The target is an HTH merR-type domain-containing protein.

Target sequence: MNYTIKQMAEMSGVSARTLRFYDERSLLKPAFLSEAGYRIYTEKEIDRLQQILLYRSLGLPLRTIKEMVDRPDEKIQATLIEQKVQLKQKRQELDQLLNVLEDTLRYYQGEINMTNEEKFQTFKAEKLAENEAQYGTEIREHYGTEAVAASNEKWQGMREADYQKMQGIEAELLEKLSDYLATPNQQLGKEIAALHKAWLLFSWKEYSSAAHKGLSEMYLADERFTRYYDEKSGIGATEALYQIIQQYA

Starting minibinder: DDDDEDFDFIEEELSDEFREALERVKDPEKKRIAIQILLAADPQGFGSPEVFEAVEEFFRRKGLIPR

Here is the predicted structure of the unmutated complex.
């Protein structure tokens, strides 16, 4: 059965503009053009769009989805395994936040005498460490060494190592930023700027001081970004980070 | 893994107004900085509308794109 771009959009919930973009980027091309030049899609294109939308719903980036749909071999399995690990990590972080929230509620009800620092520092650090150890064990048990070793061990190992390194840099940055709020000093400020730069280079091919400073202005200008560092490193952390980047970037 | 290639996929997740405003930026340095800030705001490329709305508001406030 033949479908117009409008019918595809109505059936899938994807806008016609998005479908044109998918055509332009060769992510999803129509089967043919009608005599009037309209894009025409068939069941093959519906199946491909459904696959694209499934991977979108799993949180995969569009560039990764294109690679998976164009070459469905071992890359799909490795990519889905990595995404499953990331989703499990997010679940653990949410569980830790819920536990902190539950403890905070008991504190305000007079059941638990804890400092705010004890609630966030000790509880968060212990739960995160336990969950990371558990995840590492589950990855090896779930995927099996033979499946990982056979085809994509080098590629999967390199991607996993880069992700772990990026997370480690961010964790050190957040810890040092918390220390800086307690005891500001020039050496620590320089270390924080260098760590944030190293973290950005996972997203940036080339470092730009102007872009780094602009990013820090954005962090401070909008509450949606300010919340991230202030919640993780302490009230005033985003402003401190902004000042540090403006001075040392 | 070119920054321009990564931006092409982020561009699809932007509002029509935001994307058109970015396309009108003629200064190549300003455009490059804007792209780098967008890439850093969504480092895994999940395309959060809330994140991109915050970036758009910031760019308009700073005059990087027109109001």
């Amino acid at each position: 059965m033949n479908y117009t771009i409008k019918q595809m959009a109505e059936m899938s919930g994807v806008s016609a503009r998005t479908l044109r973009f998918y055509d332009e980027r060769s992510l999803l091309k129509p089967a043919f053009l009608s005599e009037a030049g309209y894009r025409i899609y068939t069941e093959k294109e519906i199946d491909r769009l459904q696959q694209i939308l499934l991977y979108r719903s799993l949180g995969l980036p569009l560039r990764t989805i294109k690679e998976m749909v164009d070459r469905p071999d071992e890359k799909i399995q490795a990519t889905l395994i990595e995404q499953k690990v990331q989703l499990k990590q997010k679940r653990q972080e949410l569980d830790q936040l819920l536990n902190v929230l539950e403890d905070t509620l008991r504190y305000y009800q007079g059941e638990i005498n804890m400092t705010n620092e004890e609630k966030f520092q000790t509880f968060k650090a212990e739960k995160l460490a336990e969950n990371e150890a558990q995840y590492g064990t589950e990855i090896r048990e779930h995927y099996g060494t033979e499946a990982v070793a056979a085809s994509n061990e080098k590629w999967q190992g390199m991607r996993e190592a880069d992700y772990q390194k990026m997370q480690g840099i961010e964790a050190e940055l957040l810890e040092k930023l918390s220390d800086y709020l307690a005891t500001p000093n020039q050496q620590l400020g320089k270390e924080i700027a260098a760590l944030h730069k190293a973290w950005l280079l996972f997203s940036w091919k080339e470092y730009s001081s102007a872009a780094h400073k602009g990013l820090s202005e954005m962090y401070l200008a909008d509450e949606r970004f300010t919340r991230y560092y202030d919640e993780k490193s302490g009230i005033g952390a985003t402003e401190a980070l902004y000042q540090i980047i403006q001075q040392y970037a | 893994d070119d920054d321009d290639e990564d931006f092409d996929f982020i561009e699809e997740e932007l509002s029509d107004e935001f994307r058109e405003a970015l396309e009108r930026v003629k200064d190549p340095e300003k455009k490059r900085i804007a792209i780098q800030i967008l890439l850093a705001a969504d480092p895994q490329g999940f395309g959060s509308p809330e994140v991109f709305e915050a970036v758009e508001e910031f760019f308009r406030r700073k005059g990087l794109i027109p109001r």

All structures and binding outcomes here are computed predictions, not laboratory measurements.

## Trial 1

What does arginine in place of the binder's Glu12 do? Predicted affinity holds level with the reference, the best design so far, which is initially the starting binder. Glu12 lies against the target's Phe21 and Leu62, whereas the arginine finds no lasting partner as the binder shifts. Those contacts seem dispensable, and the reference stands.

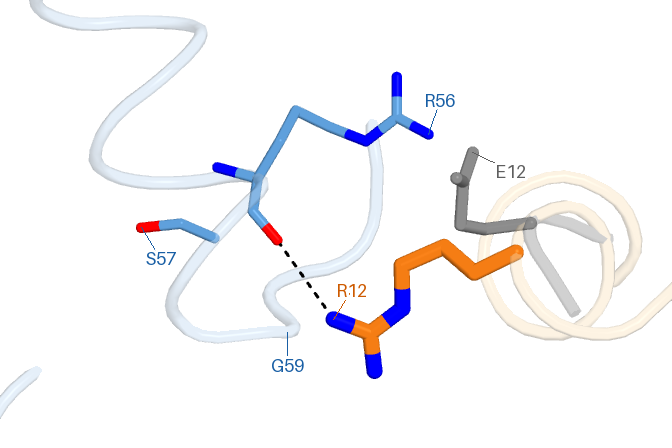
Arginine (new side chain, orange) in place of Glu12 (old, gray), overlaid near target Arg56, Ser57 and Gly59 (blue). Here and below, any dashes link polar atoms that lie close in one sampled model; a bond that most other predictions lack is treated as absent in the text.

## Trial 2

How does glutamate in place of Asp16 fare? It is expected to make little difference. The longer side chain keeps the charge but loses the salt bridge to target Arg17, suggesting that this pairing contributes little. Asp16 stays.

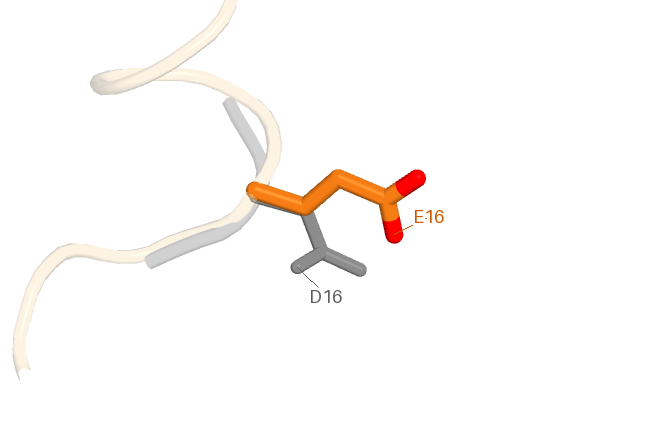
Glutamate in place of Asp16, with no target residue near enough to draw.

## Trial 3

What about aspartate in place of Glu50? The two designs tie in silico. In a shifted pose, a backbone hydrogen bond replaces packing against target Arg224, while binder Arg61 loses its hydrogen bond to the backbone of target Ala221. These changes may cancel, and Glu50 stays.

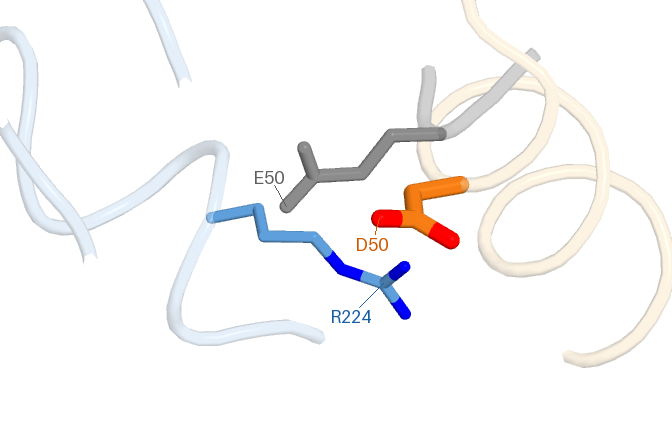
Aspartate in place of Glu50, beside target Arg224.

## Trial 4

What comes of phenylalanine in place of Asp16 and valine in place of Ile37? Predicted affinity falls, and neither is kept. No reliable binding arrangement emerges. Phenylalanine cannot form the Arg17 salt bridge, and the shorter valine may underfill Ile37's site against target Gly214, Leu215 and Met218, but their effects cannot be separated.

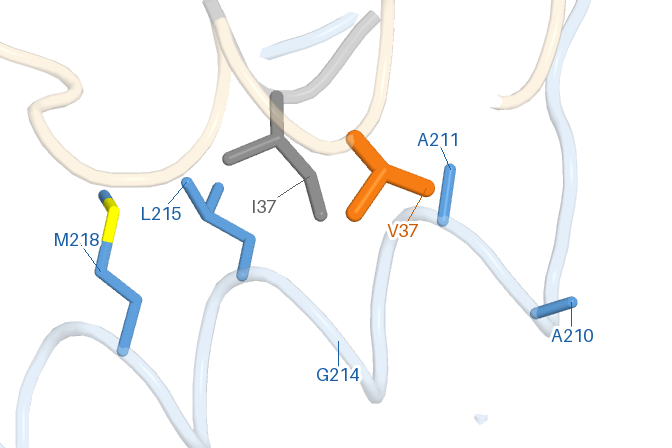
Valine in place of Ile37, overlaid on the reference pose near target Gly214, Leu215 and Met218.

## Trial 5

How does the binder take glutamine in place of both Phe9 and Leu39, glutamate in place of Phe46 and lysine in place of Phe58? It underperforms in silico, with uncertain placement, so the reference stands. Four hydrophobic side chains turn polar together. Phe9 packs against target Leu62, Arg63 and Lys66, and Phe58 against Glu217, Met218 and Ala221, while the other two only graze the target. Lost nonpolar packing is a plausible cause.

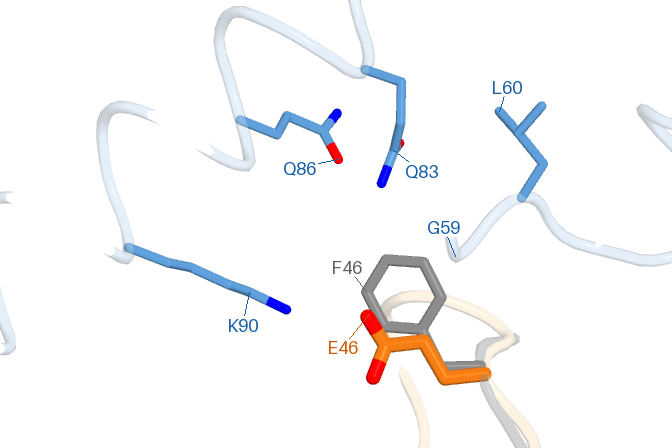
Glutamate in place of Phe46, overlaid on the reference pose near target Gln83, Gln86 and Lys90.

## Trial 6

What happens with leucine in place of Asp6 and proline in place of Leu39? The pair is expected to hurt and is dropped. Leucine cannot keep Asp6's salt bridge to target Arg63. Leu39 only brushes target Ser203 and Trp204, but proline could distort its helix, the binder's third. Without a dependable pose, either explanation is tentative.

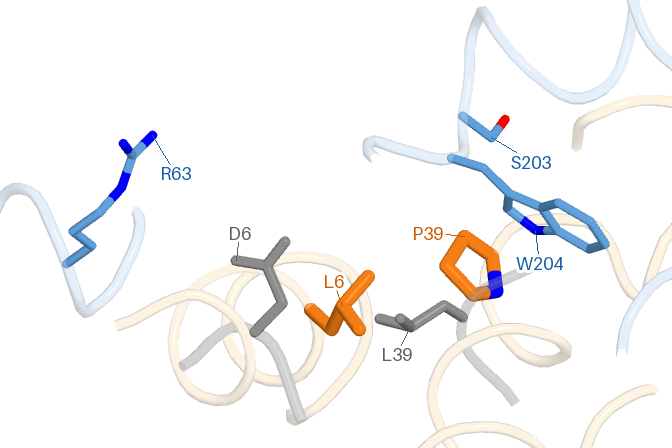
Leucine in place of Asp6 and proline in place of Leu39, with target Arg63, Ser203 and Trp204.

## Trial 7

What follows from tyrosine in place of both Asp2 and Phe9, glutamine in place of Glu50 and glutamate in place of Ala54? Predicted affinity falls, leaving the reference unchanged. Asp2 hardly meets the target, Phe9 rests on Leu62, and Glu50 and Ala54 lie against Arg224. Ala54 also touches target Phe225, whose ring may suit a charged neighbor poorly, but the pose is too uncertain to single out a cause.

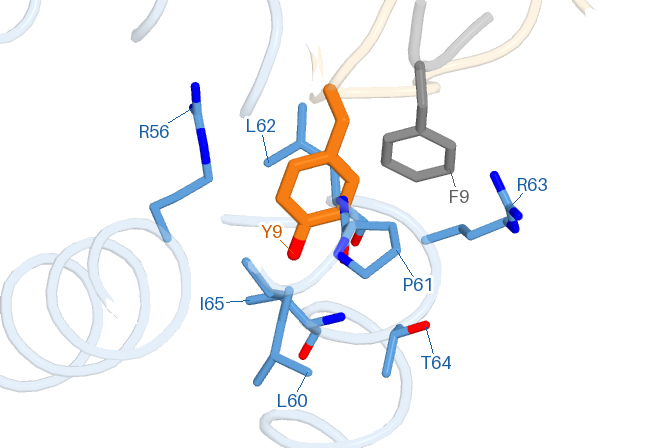
Tyrosine in place of Phe9, overlaid on the reference pose near target Leu62 and Arg63.

## Trial 8

What is the effect of leucine in place of Asp16, isoleucine in place of Gln36, tryptophan in place of Glu50 and histidine in place of Ala54? The set underperforms in silico and is discarded, with no convincing pose. Isoleucine lacks the polar tip with which Gln36 can hydrogen-bond to the backbone of target Glu206. Losing the Arg17 salt bridge or adding two rings beside target Arg224 could also contribute.

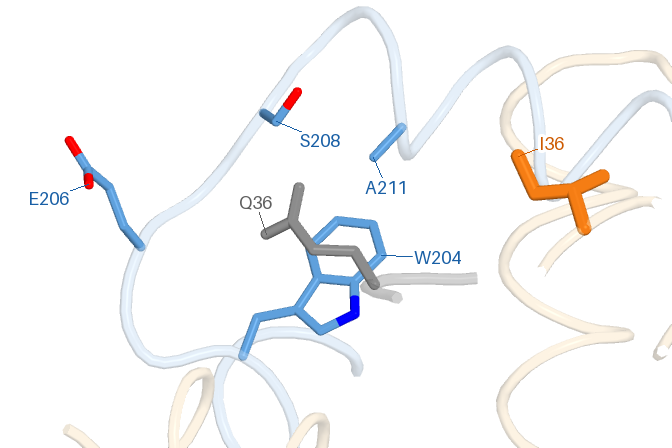
Isoleucine in place of Gln36, overlaid on the reference pose near target Trp204, Glu206 and Ala211.

## Trial 9

What do tyrosine in place of Asp6 and histidine in place of Phe9 achieve? Predicted affinity is about the same, and neither is adopted. Both positions leave target Arg63 as the binder moves: the tyrosine skims Lys205 and the histidine has no stable partner. New salt bridges may compensate, joining binder Asp16 to target Arg25 and binder Glu56 to target Arg17.

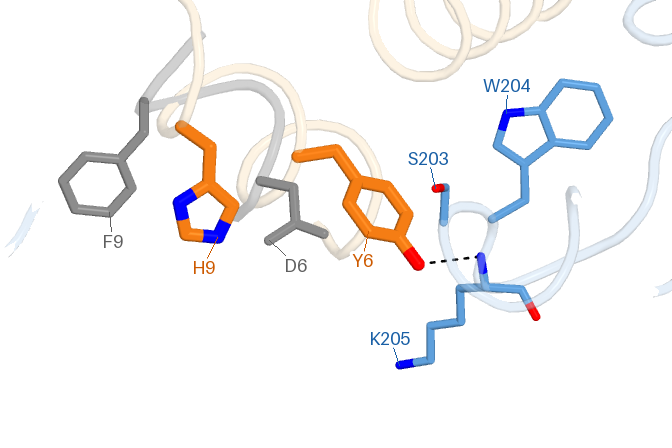
Tyrosine in place of Asp6 and histidine in place of Phe9, overlaid near target Ser203, Trp204 and Lys205.

## Trial 10

What does leucine in place of Ala41 do? Predicted affinity rises sharply, and this becomes the reference. In the third helix, alanine scarcely reaches target Met218 and Phe225, but leucine packs against both, probably filling a hydrophobic gap. The binder resettles, bringing its Pro43 onto target Met166 and its Gln44 onto Trp199. Losing the salt bridge from binder Glu57 to target Arg224 appears affordable.

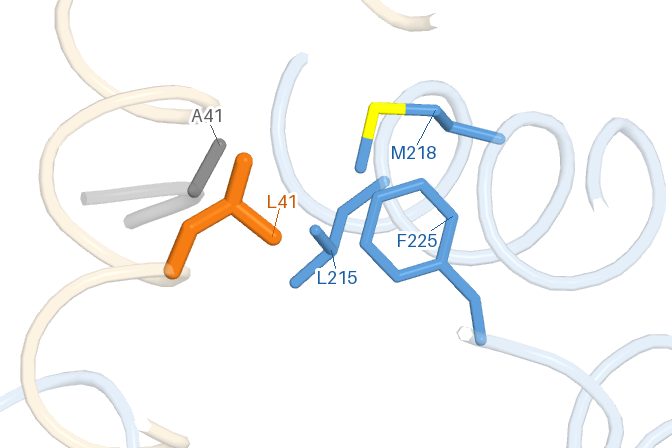
Leucine in place of Ala41, with target Leu215, Met218 and Phe225.

## Trial 11

How does threonine in place of Ile37 fare? It is expected to hurt badly, so Ile37 stays. No credible pose remains. Threonine is shorter and would bring a hydroxyl to the nonpolar surface of target Gly214, Leu215 and Met218. Together with the valine in trial 4, this suggests the site needs isoleucine's hydrophobic bulk.

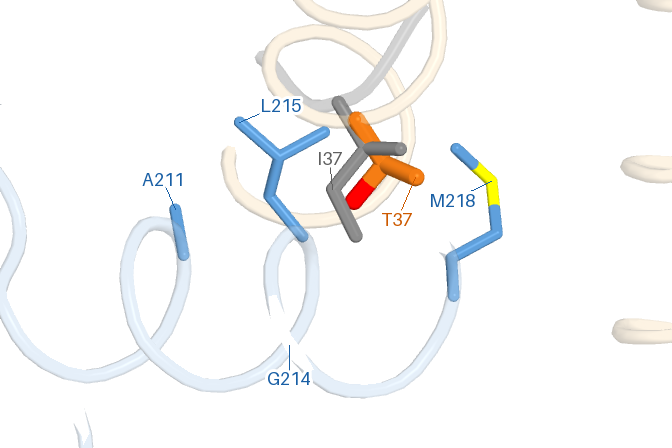
Threonine in place of Ile37, overlaid on the reference pose near target Gly214, Leu215 and Met218.

## Trial 12

What about lysine in place of Gln36 and leucine in place of Ala54? The pair outperforms the reference in silico and is carried forward. Lysine preserves the hydrogen bonds with target Trp204 and Glu206 and adds packing on Ser208. Ala54 by now rests only on target Asp222, while leucine also reaches Phe225. Both extend the contact surface, so either could be responsible.

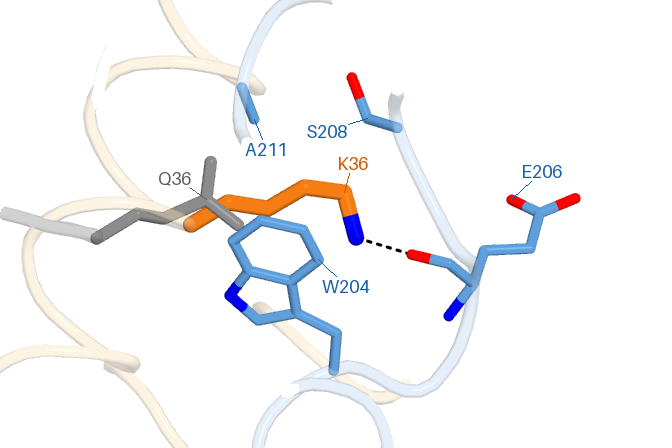
Lysine in place of Gln36, with target Trp204, Glu206, Ser208 and Ala211.

## Trial 13

What comes of valine in place of Asp42? It is expected to help, and joins the reference. The aspartate has no consistent partner, whereas valine lightly touches target Val148 and Trp155. The pose moves, and binder Asp6 packs against target Lys154. Removing a charge near nonpolar groups may be the benefit, since the valine's own contacts explain little.

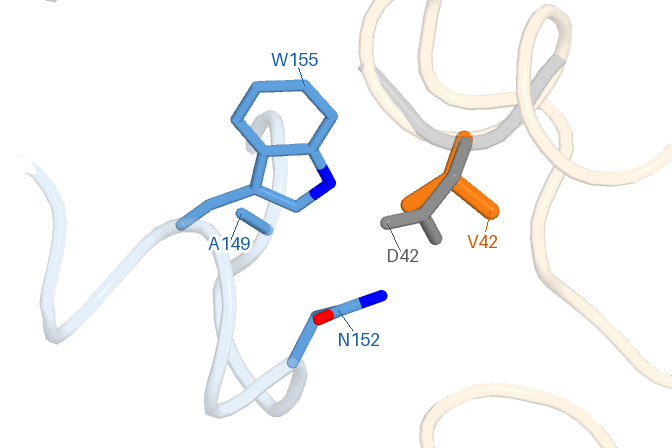
Valine in place of Asp42, overlaid near target Ala149, Asn152 and Trp155.

## Trial 14

What happens with methionine in place of Asp6, glutamine in place of Phe9, leucine in place of Phe46 and histidine in place of Val51? Predicted affinity rises, and all four are kept. Position 6 trades a salt bridge with target Lys154 for packing on Trp155 and Ser203. Position 9 moves from target Asn152 and Glu153 to Trp155 and Gln156, hydrogen-bonding to the latter's backbone. Leu46 retains contact with target Phe225 and Tyr228, and His51 with Phe225.

Covering Trp155 may help, though no replacement is tested alone. Gln9 also features in trial 5, with different companions and a reference in which position 9 faces another surface.

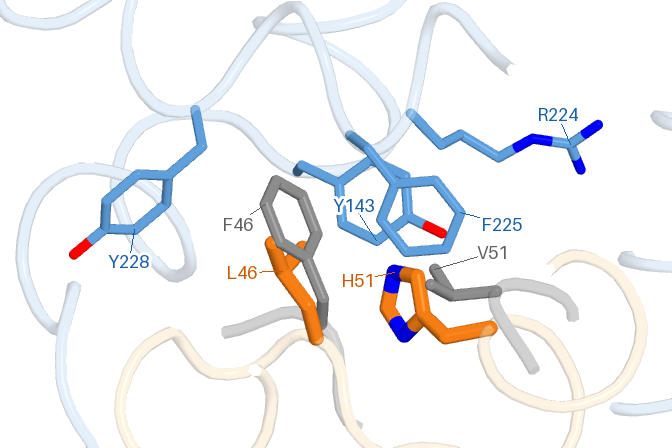
Leucine in place of Phe46 and histidine in place of Val51, with target Arg224, Phe225 and Tyr228.

## Trial 15

How does the binder take leucine in place of Asp3, lysine in place of Glu12, aspartate in place of Glu13 and alanine in place of Ser15? It underperforms in silico, so the reference stands. Position 3 loses its hydrogen bond to the backbone of target Lys205, position 13 its salt bridge to Arg63, and position 15 its faint touch on Arg56. Position 12 leaves target Leu62 and sits near Lys90, a like charge. Binder Met6 also slips off Trp155, and new salt bridges elsewhere apparently fail to compensate.

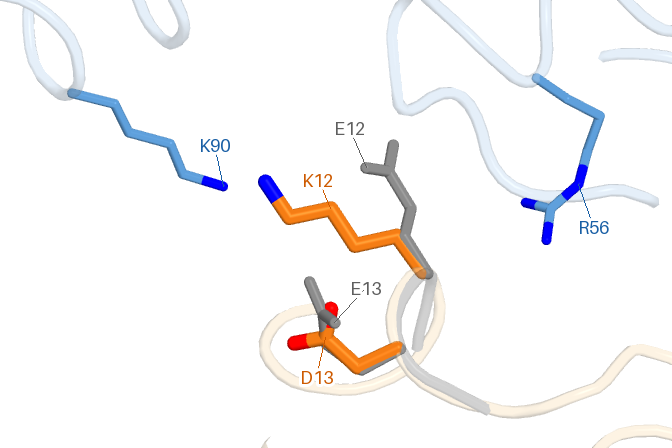
Lysine in place of Glu12 and aspartate in place of Glu13, overlaid near target Arg56 and Lys90.

## Trial 16

What does aspartate in place of Glu11 do? Predicted affinity falls, and Glu11 stays. Glutamate packs on target Phe21 and forms a salt bridge with Arg25, while aspartate makes only a backbone hydrogen bond to Arg25. The binder shifts, bringing its Asp16 near the similarly charged target Glu24 and pulling Met6 from Trp155. Side-chain length seems to matter here.

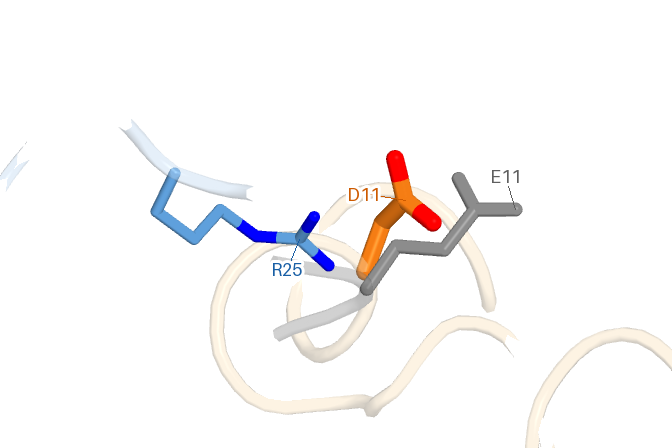
Aspartate in place of Glu11, overlaid near target Arg25.

## The resulting design

Which design comes out best? It is the reference from trial 14, which far outperforms the start in silico and has a confidently predicted interface.

Final sequence: DDDDEMFDQIEEELSDEFREALERVKDPEKKRIAIKILLALVPQGLGSPEHFELVEEFFRRKGLIPR

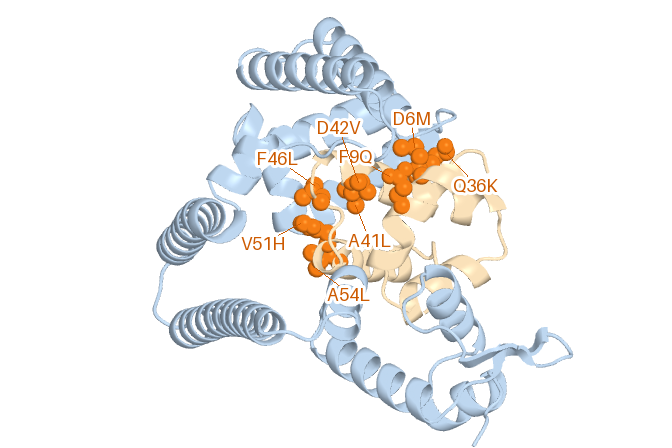
The final complex, with the target pale blue, the binder pale orange and side chains differing from the start as orange spheres.

What does this target want from a binder? Above all, the predictions favor sizable hydrophobic side chains against target Leu215, Met218 and Phe225. Binder Ile37 and Leu41 have the clearest support, with Leu46, Leu54 and Phe58 extending that surface. They also favor largely nonpolar cover for target Trp155, supplied by binder Met6, Leu39 and Val42, although only Val42 is tested alone.

Among polar contacts, the predictions favor glutamate at binder position 11, long enough to pair with target Arg25. The best design also keeps a long, hydrogen-bonding side chain at 36, reaching the backbone of target Glu206. They argue against a smaller, polar residue at 37, alanine at 41 and aspartate at 11 or 42. Proline in the third helix and wholesale loss of hydrophobic side chains also look unfavorable, though that evidence comes only from combined replacements.